# Fitting a minibinder to a DUF559 protein

A valine on one strand of the target, a DUF559 domain-containing protein from Hyphomicrobiales, offers a greasy perch for a binder's side chains. Around it lie more nonpolar strand residues, a partly polar helical surface and a loop bearing both charges.

Target sequence: MRGPKPKTTARARSLRQSDNDAEDRLWNELRDRRLNGNKFVRQLPIGPYFADFACRELRLVIEIDGSQHAESRRDGIRDVFMTGDGWSVVRFWNVDVLTALPSVLDTILAICDGRLVERVEVADLRFFPAARD

Starting minibinder, 94 residues: MSNDEYIEELIEYTLELLEDYFGGKITFGLFYVRLLIALAPVEKELKGEVTEELKEHREFLEKLKKNPEKKEELMEKFEERMKKKLKKRKKKKQ

The predicted pose of the binder on its target:
Amino acid sequence: MRGPKPKTTARARSLRQSDNDAEDRLWNELRDRRLNGNKFVRQLPIGPYFADFACRELRLVIEIDGSQHAESRRDGIRDVFMTGDGWSVVRFWNVDVLTALPSVLDTILAICDGRLVERVEVADLRFFPAARD
Amino acid sequence: MSNDEYIEELIEYTLELLEDYFGGKITFGLFYVRLLIALAPVEKELKGEVTEELKEHREFLEKLKKNPEKKEELMEKFEERMKKKLKKRKKKKQ
Repeated sequence: MRGPKPKTTARARSLRQSDNDAEDRLWNELRDRRLNGNKFVRQLPIGPYFADFACRELRLVIEIDGSQHAESRRDGIRDVFMTGDGWSVVRFWNVDVLTALPSVLDTILAICDGRLVERVEVADLRFFPAARD
Repeated sequence: MSNDEYIEELIEYTLELLEDYFGGKITFGLFYVRLLIALAPVEKELKGEVTEELKEHREFLEKLKKNPEKKEELMEKFEERMKKKLKKRKKKKQ
């Protein structure tokens, strides 16, 4: 019954709301094959995880990262599992989705087109090609 | 398109990305990956010819990856360098 209440709960709720808003914004661009005819689905189960967005044909997972402090370790474990299961994973920070959506979409298109094949691991963006074919 | 035109377009695009980053329009991660994506087709069109500009761009990206605490300093220096190169190239066309 003990719950942290005032500021901690409000901050946590606010961060979740920003993640949901970013997810909705990106979904609006991915749904109905709007992004170059690729079929994306939301919340695809992959092992014990649910991918935010996935394209089965390309074996591409798109994840939106809500907070670098709170989820960084769990994100790494999840990414290793998914790449080991044959998925490429791109992870964007939610701020980029909310404020720079065209650049996010161009990056996803580059991955879909095979124009980005290198592993990228920088603070605000990660791309991990599938472990292996 | 000639090799010089591909290099000029890369420099112009690099400067646009830097302006977007310093203006707060994109984060560092988007800056990094967008530049990396832009570099590959230029390298392909030059058919593996290593120019000073391509080498400088690859070295820049590598320094950014290895020295995250110096990223803004590195980006500012690279911006100055690219502006000077672009200015020199436009003078030669006159």

Every structure here, and every judgment about binding, is computed rather than measured.

At the start, the binder's second helix makes most of the contact. Its Phe28 and Tyr32 rest on that valine, target Val122, while its Leu30, Val33, Arg34 and Ile37 line the target's helical surface. Each trial mutates the running best. Below, target residues are always marked as such, and all others belong to the binder.

## The second helix and the loop before it

What does histidine in place of Ile26 do?

Result: Predicted affinity is higher, and this becomes the running best. The loop isoleucine only grazes target Ala100 and Ser103, whereas histidine lies against the serine and hydrogen-bonds to it. A polar ring plausibly suits that hydroxyl-bearing neighbour, although Leu30 loses touch with target Leu125.

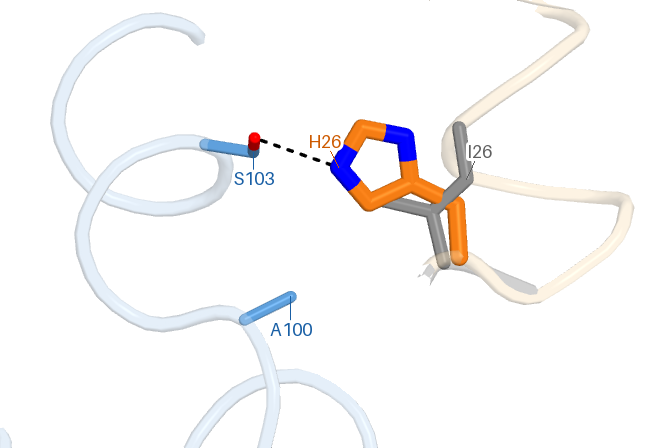
Histidine in place of Ile26 beside target Ala100 and Ser103, with the old side chain gray, the new one orange and target residues blue. In every panel, a dashed line is a polar contact in that particular model; the text counts only contacts that most of the models share.

What about alanine in place of Phe28, arginine in place of Gly29, histidine in place of Tyr32 and alanine in place of Val33?

Result: Predicted affinity is far lower, and the mutations are dropped. In the running best, the aromatic rings cover target Val122, Val33 meets target Thr107, Leu116 and Leu125, and the Gly29 backbone hydrogen-bonds to target Asp124. The variant cannot be placed reliably, so lost packing and crowding at position 29 are only guesses.

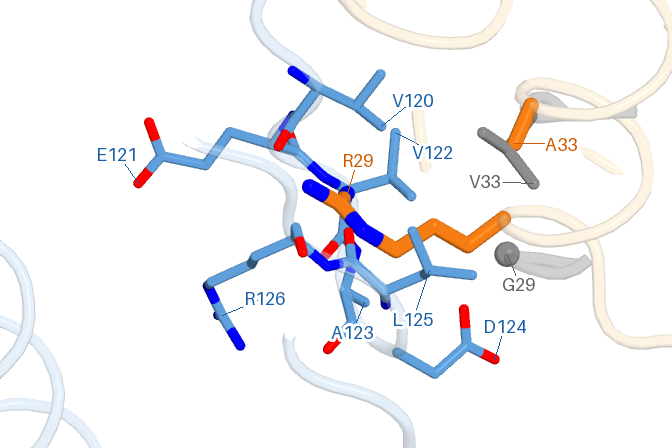
Arginine in place of Gly29 and alanine in place of Val33, laid onto the earlier pose beside target Val120 through Arg126.

How does the binder fare with asparagine in place of Arg34 and glycine in place of Lys47?

Result: The pair gives much lower predicted affinity and is set aside. Arg34 forms a salt bridge with target Asp106 and a hydrogen bond to the backbone of target Ser103; short, neutral asparagine hardly reaches either. That is the likelier cause, since position 47 makes no lasting target contact, though glycine could loosen its loop.

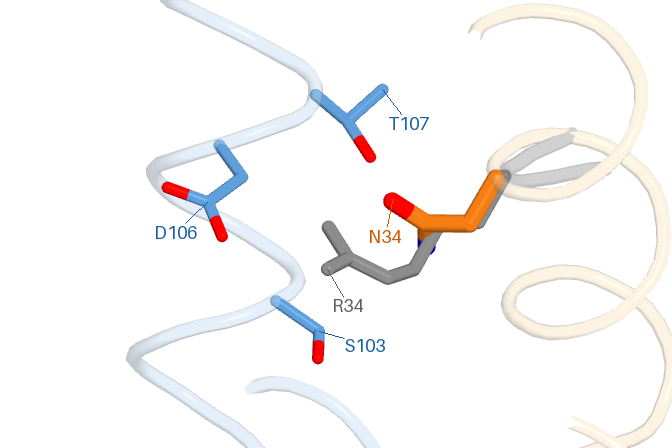
Asparagine in place of Arg34, near target Ser103, Asp106 and Thr107.

## The target's charged loop

What follows from aspartate in place of Pro41 and aspartate in place of Glu72?

Result: Predicted affinity moves higher, and both are carried forward. Proline has no stable partner, but Asp41 forms a salt bridge with target Arg115, while Val33 leaves target Leu116. Removing proline may also steady the second helix. Position 72, in the fourth helix, stays off the interface, but neither mutation is tested alone.

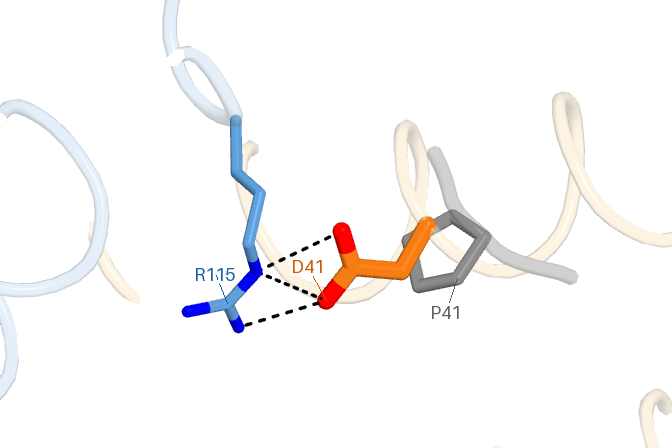
Aspartate in place of Pro41, with target Arg115.

What happens with histidine in place of Phe28, phenylalanine in place of Leu36, glutamate in place of Ala40 and histidine in place of Arg58?

Result: With far lower predicted affinity, this variant is discarded. Beforehand, Phe28 touches target Val122, Leu36 fits against target Leu116 and Glu118, Ala40 skims target Arg115, and Arg58 pairs with target Glu118. No trustworthy arrangement emerges to show which change matters.

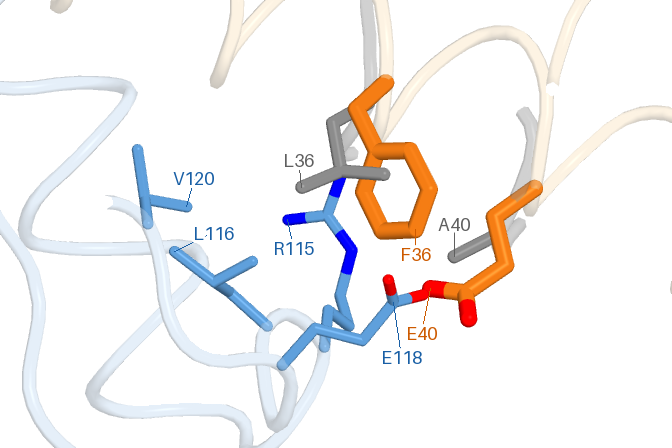
Phenylalanine in place of Leu36 and glutamate in place of Ala40, overlaid on the earlier pose with target Arg115, Leu116, Glu118 and Val120.

## The target's strands and their neighbours

What comes of leucine in place of Phe28, arginine in place of Lys44, glutamate in place of Pro68 and glutamate in place of Lys87?

Result: Higher predicted affinity makes this the running best. Leu28 keeps phenylalanine's contact with target Val122 and adds target Ala123. Previously idle positions join in: Arg44 lies along target Arg115 and hydrogen-bonds to its backbone, while Glu68, in a loop, touches target Val122 and hydrogen-bonds to the backbone of target Ala123. Position 87 remains uninvolved.

Elsewhere, Lys65 reaches target Val122, Gly29 loses its backbone bond, and Arg34 exchanges its salt bridge for a hydrogen bond to target Thr107. The wider footprint may explain the gain, but no single mutation can claim it.

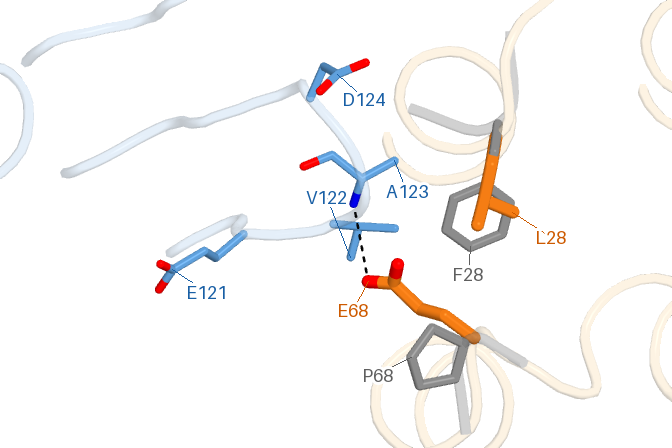
Leucine in place of Phe28 and glutamate in place of Pro68, beside target Glu121 through Asp124.

Does methionine in place of Leu28 matter?

Result: Predicted affinity is about the same, so leucine stays. Both side chains nestle against target Val122 and Ala123, suggesting that either nonpolar shape serves.

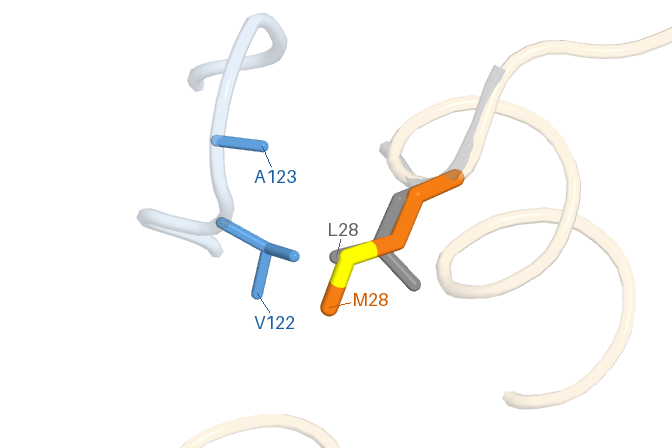
Methionine in place of Leu28, with target Val122 and Ala123.

What about glutamine in place of His26 and tyrosine in place of Glu68?

Result: Predicted affinity ends up much lower, and neither is kept. Glutamine loses histidine's hydrogen bond to target Ser103. Tyrosine still touches target Val122 but gives up the backbone bond to target Ala123. Arg34 also slips from target Asp106 and Thr107, and a new salt bridge between Lys65 and target Glu118 apparently cannot compensate.

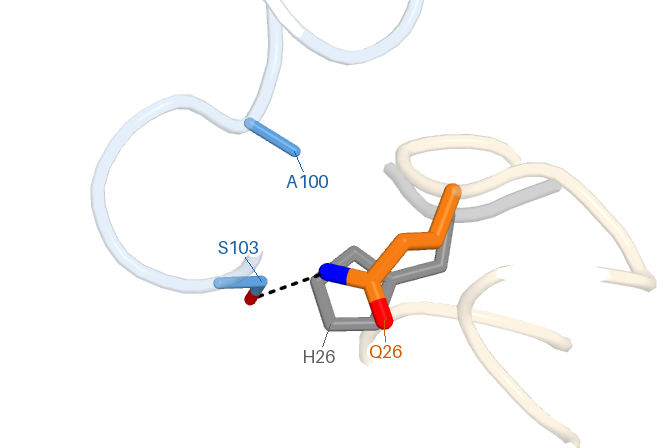
Glutamine in place of His26, near target Ala100 and Ser103.

How does lysine in place of Thr27 fare?

Result: Little changes in predicted affinity, and threonine remains. Lysine retains this loop position's contact with target Trp93 but loses the packing and hydrogen bond with target Asp96, so that bond appears dispensable.

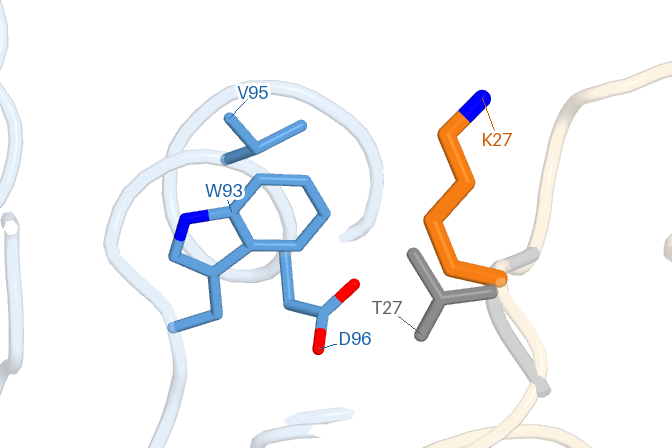
Lysine in place of Thr27, beside target Trp93, Val95 and Asp96.

What if the binder takes histidine in place of Leu28, leucine in place of Gly29, glutamate in place of Asp41 and tyrosine in place of Glu68?

Result: Far lower predicted affinity leaves the running best in place. The mutations alter Leu28 and Glu68, which meet target Val122 and Ala123, and lengthen the partner of target Arg115. They also add bulk where Gly29 skims the target. Without a dependable model of the complex, these effects cannot be separated.

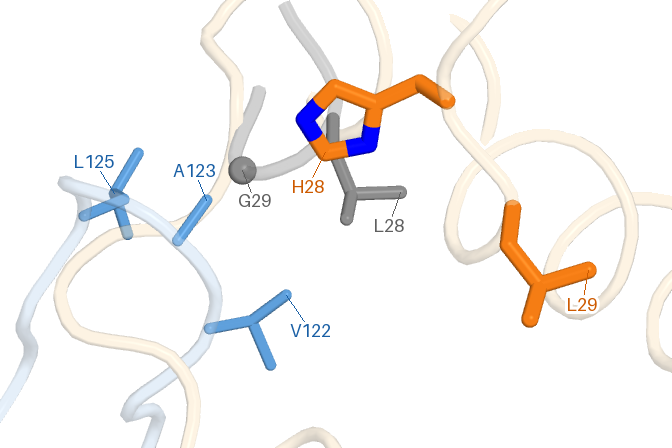
Leucine in place of Gly29 and histidine in place of Leu28, laid onto the earlier pose with target Val122, Ala123 and Leu125.

## Both ends of the second helix

What does phenylalanine in place of Arg44 do?

Result: Predicted affinity holds roughly steady, and arginine is retained. The ring makes no lasting target contact, so arginine's hold on target Arg115 seems to contribute little.

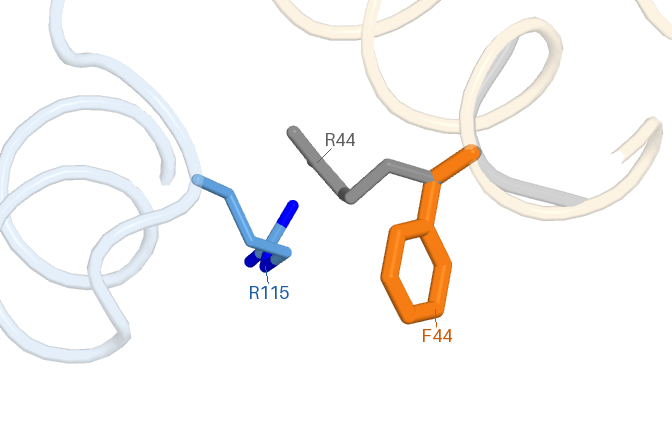
Phenylalanine in place of Arg44, near target Arg115.

And proline in place of Gly29, isoleucine in place of Ala40, serine in place of Asp41 and glutamate in place of Arg44?

Result: This set is dropped, its predicted affinity being far lower. The original residues at 40, 41 and 44 all lie by target Arg115, and the variant has no reliable placement. Serine cannot supply aspartate's charge, and proline may distort or crowd the start of the helix, but both explanations are inferences.

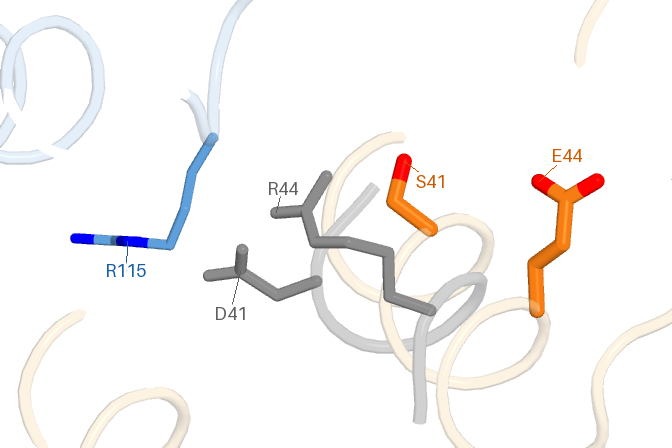
Glutamate in place of Arg44 and serine in place of Asp41, overlaid on the earlier pose with target Arg115.

What changes with leucine in place of His26?

Result: Predicted affinity is essentially unchanged, and histidine stays. Leucine merely brushes target Ser103, without the hydrogen bond, while Leu30 gains contact with target Phe92. That packing may compensate, or the bond may matter less than the first trial suggests.

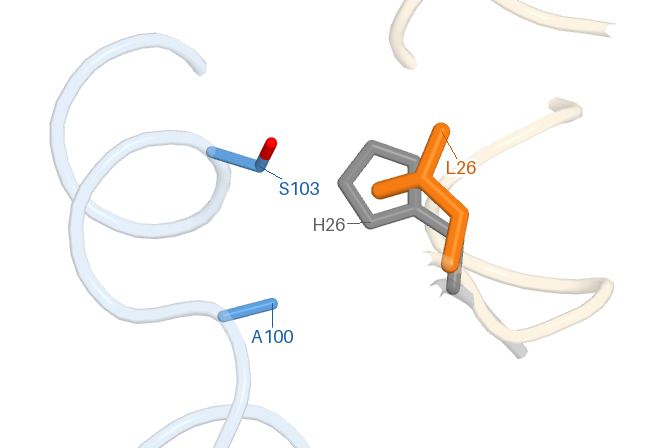
Leucine in place of His26, with target Ala100 and Ser103.

## Along the second helix's binding face

How do isoleucine in place of Tyr32 and tryptophan in place of Glu68 perform?

Result: They give much lower predicted affinity and are left behind. Isoleucine scarcely reaches target Val120 and Val122, which tyrosine's broad ring covers. Tryptophan touches target Val122 without glutamate's bond to the target Ala123 backbone. Leu28 also lifts off, and Leu36 leaves target Leu116, suggesting a generally looser fit.

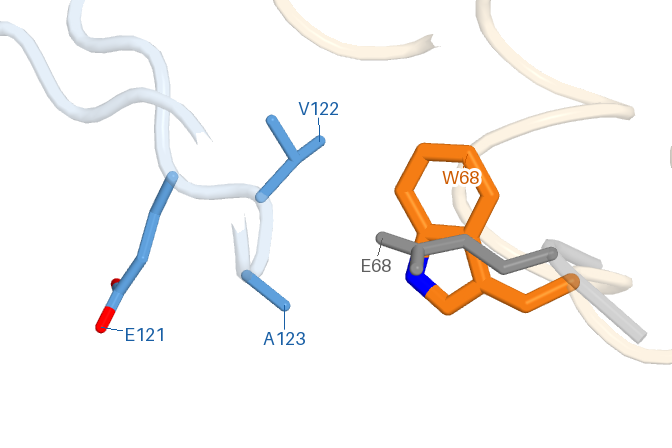
Tryptophan in place of Glu68, beside target Glu121, Val122 and Ala123.

What about tyrosine in place of Leu30, phenylalanine in place of Tyr32, asparagine in place of Arg34 and histidine in place of Arg58?

Result: Predicted affinity is far lower, so the running best stands. Phenylalanine preserves the packing on target Val120 and Val122. However, Tyr30 trades target Asp96 and Leu125 for target Asp106, Asn34 loses hold of target Asp106 and Thr107, and His58 forfeits the third helix's salt bridge to target Glu118. Losing the long arginines is a plausible cause, though not an isolated one.

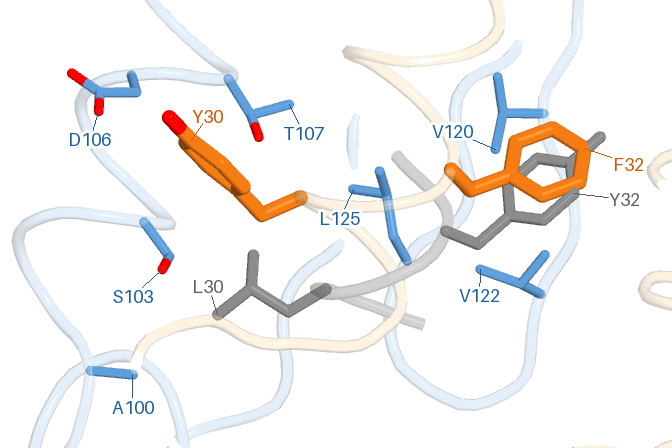
Tyrosine in place of Leu30 and phenylalanine in place of Tyr32, with target residues including Ser103, Asp106, Val120 and Val122.

What follows from methionine in place of Gly29 and glutamate in place of Arg44?

Result: Much lower predicted affinity rules out the pair. Gly29 sits just within reach of target Val122, Ala123 and Leu125, and Arg44 holds target Arg115. The variant finds no convincing pose; crowding by methionine or the charge reversal could be responsible.

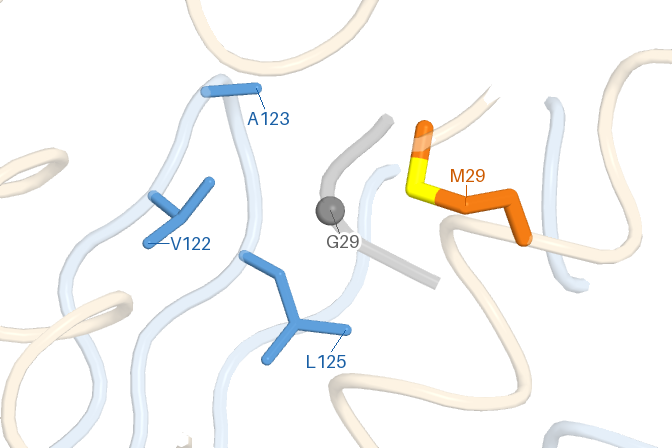
Methionine in place of Gly29, laid onto the earlier pose beside target Val122, Ala123 and Leu125.

What does glutamate in place of Arg44 do alone?

Result: Predicted affinity barely moves, and the running best is retained. Contact with target Arg115 disappears at little cost. This points to methionine as the problem in the previous trial, probably because position 29 has no room for its side chain.

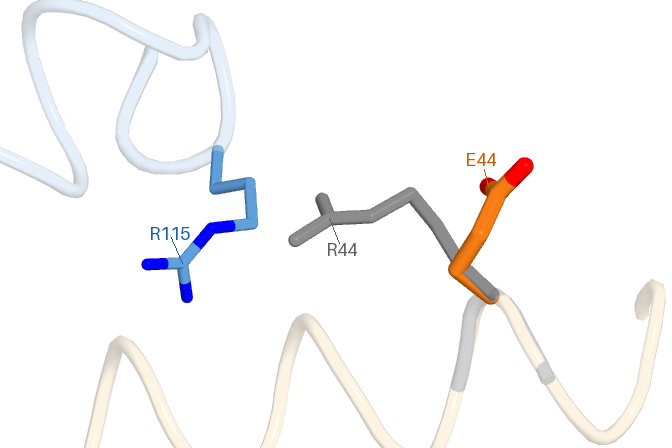
Glutamate in place of Arg44, near target Arg115.

What happens with valine in place of Leu30, serine in place of Leu36, tyrosine in place of Ala40 and tryptophan in place of Arg44?

Result: Predicted affinity comes out far lower, and none is kept. Leu30 normally rests on target Asp96, Ser103 and Leu125, and Leu36 on target Leu116 and Glu118. Shortening both may hollow out the interface while large rings crowd target Arg115, but the modelled complex is too uncertain to tell.

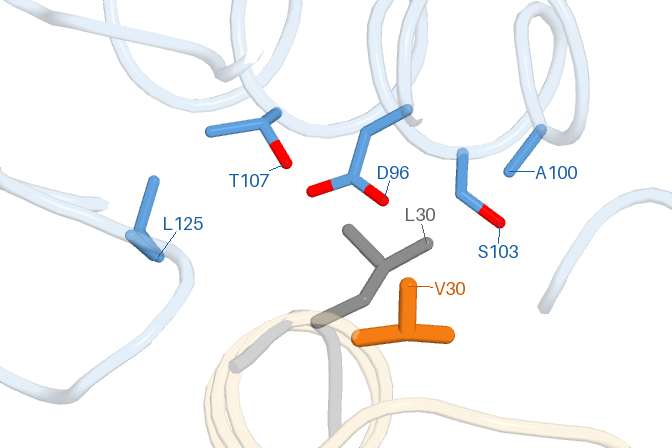
Valine in place of Leu30, overlaid on the earlier pose with target Asp96, Ala100, Ser103, Thr107 and Leu125.

## The whole interface

The best design overall comes from the sixth trial and has far higher predicted affinity than the start. It carries His26, Leu28, Asp41, Arg44, Glu68, Asp72 and Glu87.

Final sequence: MSNDEYIEELIEYTLELLEDYFGGKHTLGLFYVRLLIALADVERELKGEVTEELKEHREFLEKLKKNEEKKDELMEKFEERMKKKLEKRKKKKQ

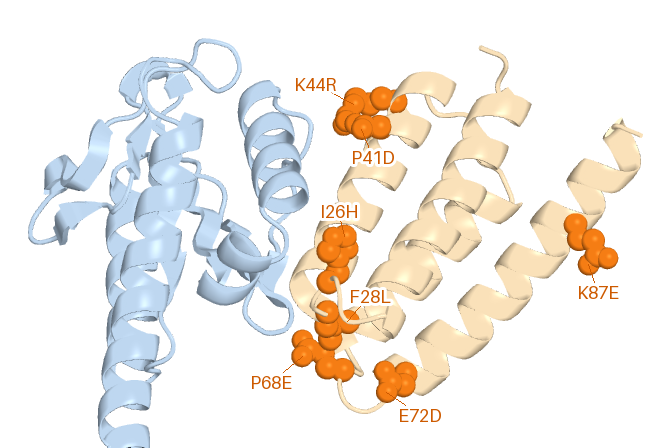
The final complex, with the target pale blue, the binder pale orange and side chains that differ from the start as orange spheres.

The predictions favor a helix with a largely nonpolar face. Leucine or methionine at 28 and an aromatic ring at 32 cover the area around target Val122, while Leu30, Val33, Leu36 and Ile37 span target Leu125, Thr107 and Leu116.

Around that face, they favor polar partners: Arg34 for target Asp106 and Thr107, Asp41 for target Arg115, Arg58 for target Glu118, and Glu68 for the backbone of target Ala123. Most of this evidence comes from grouped mutations. Histidine suits position 26, though leucine does about as well in the final design; position 27 accepts lysine, and position 44 tolerates very different side chains.

Above all, the predictions favor keeping glycine at 29, since every variant replacing it has far lower predicted affinity. They also argue against combinations that shrink the nonpolar face, shorten Arg34 or Arg58, or put a bulky aromatic ring at 68.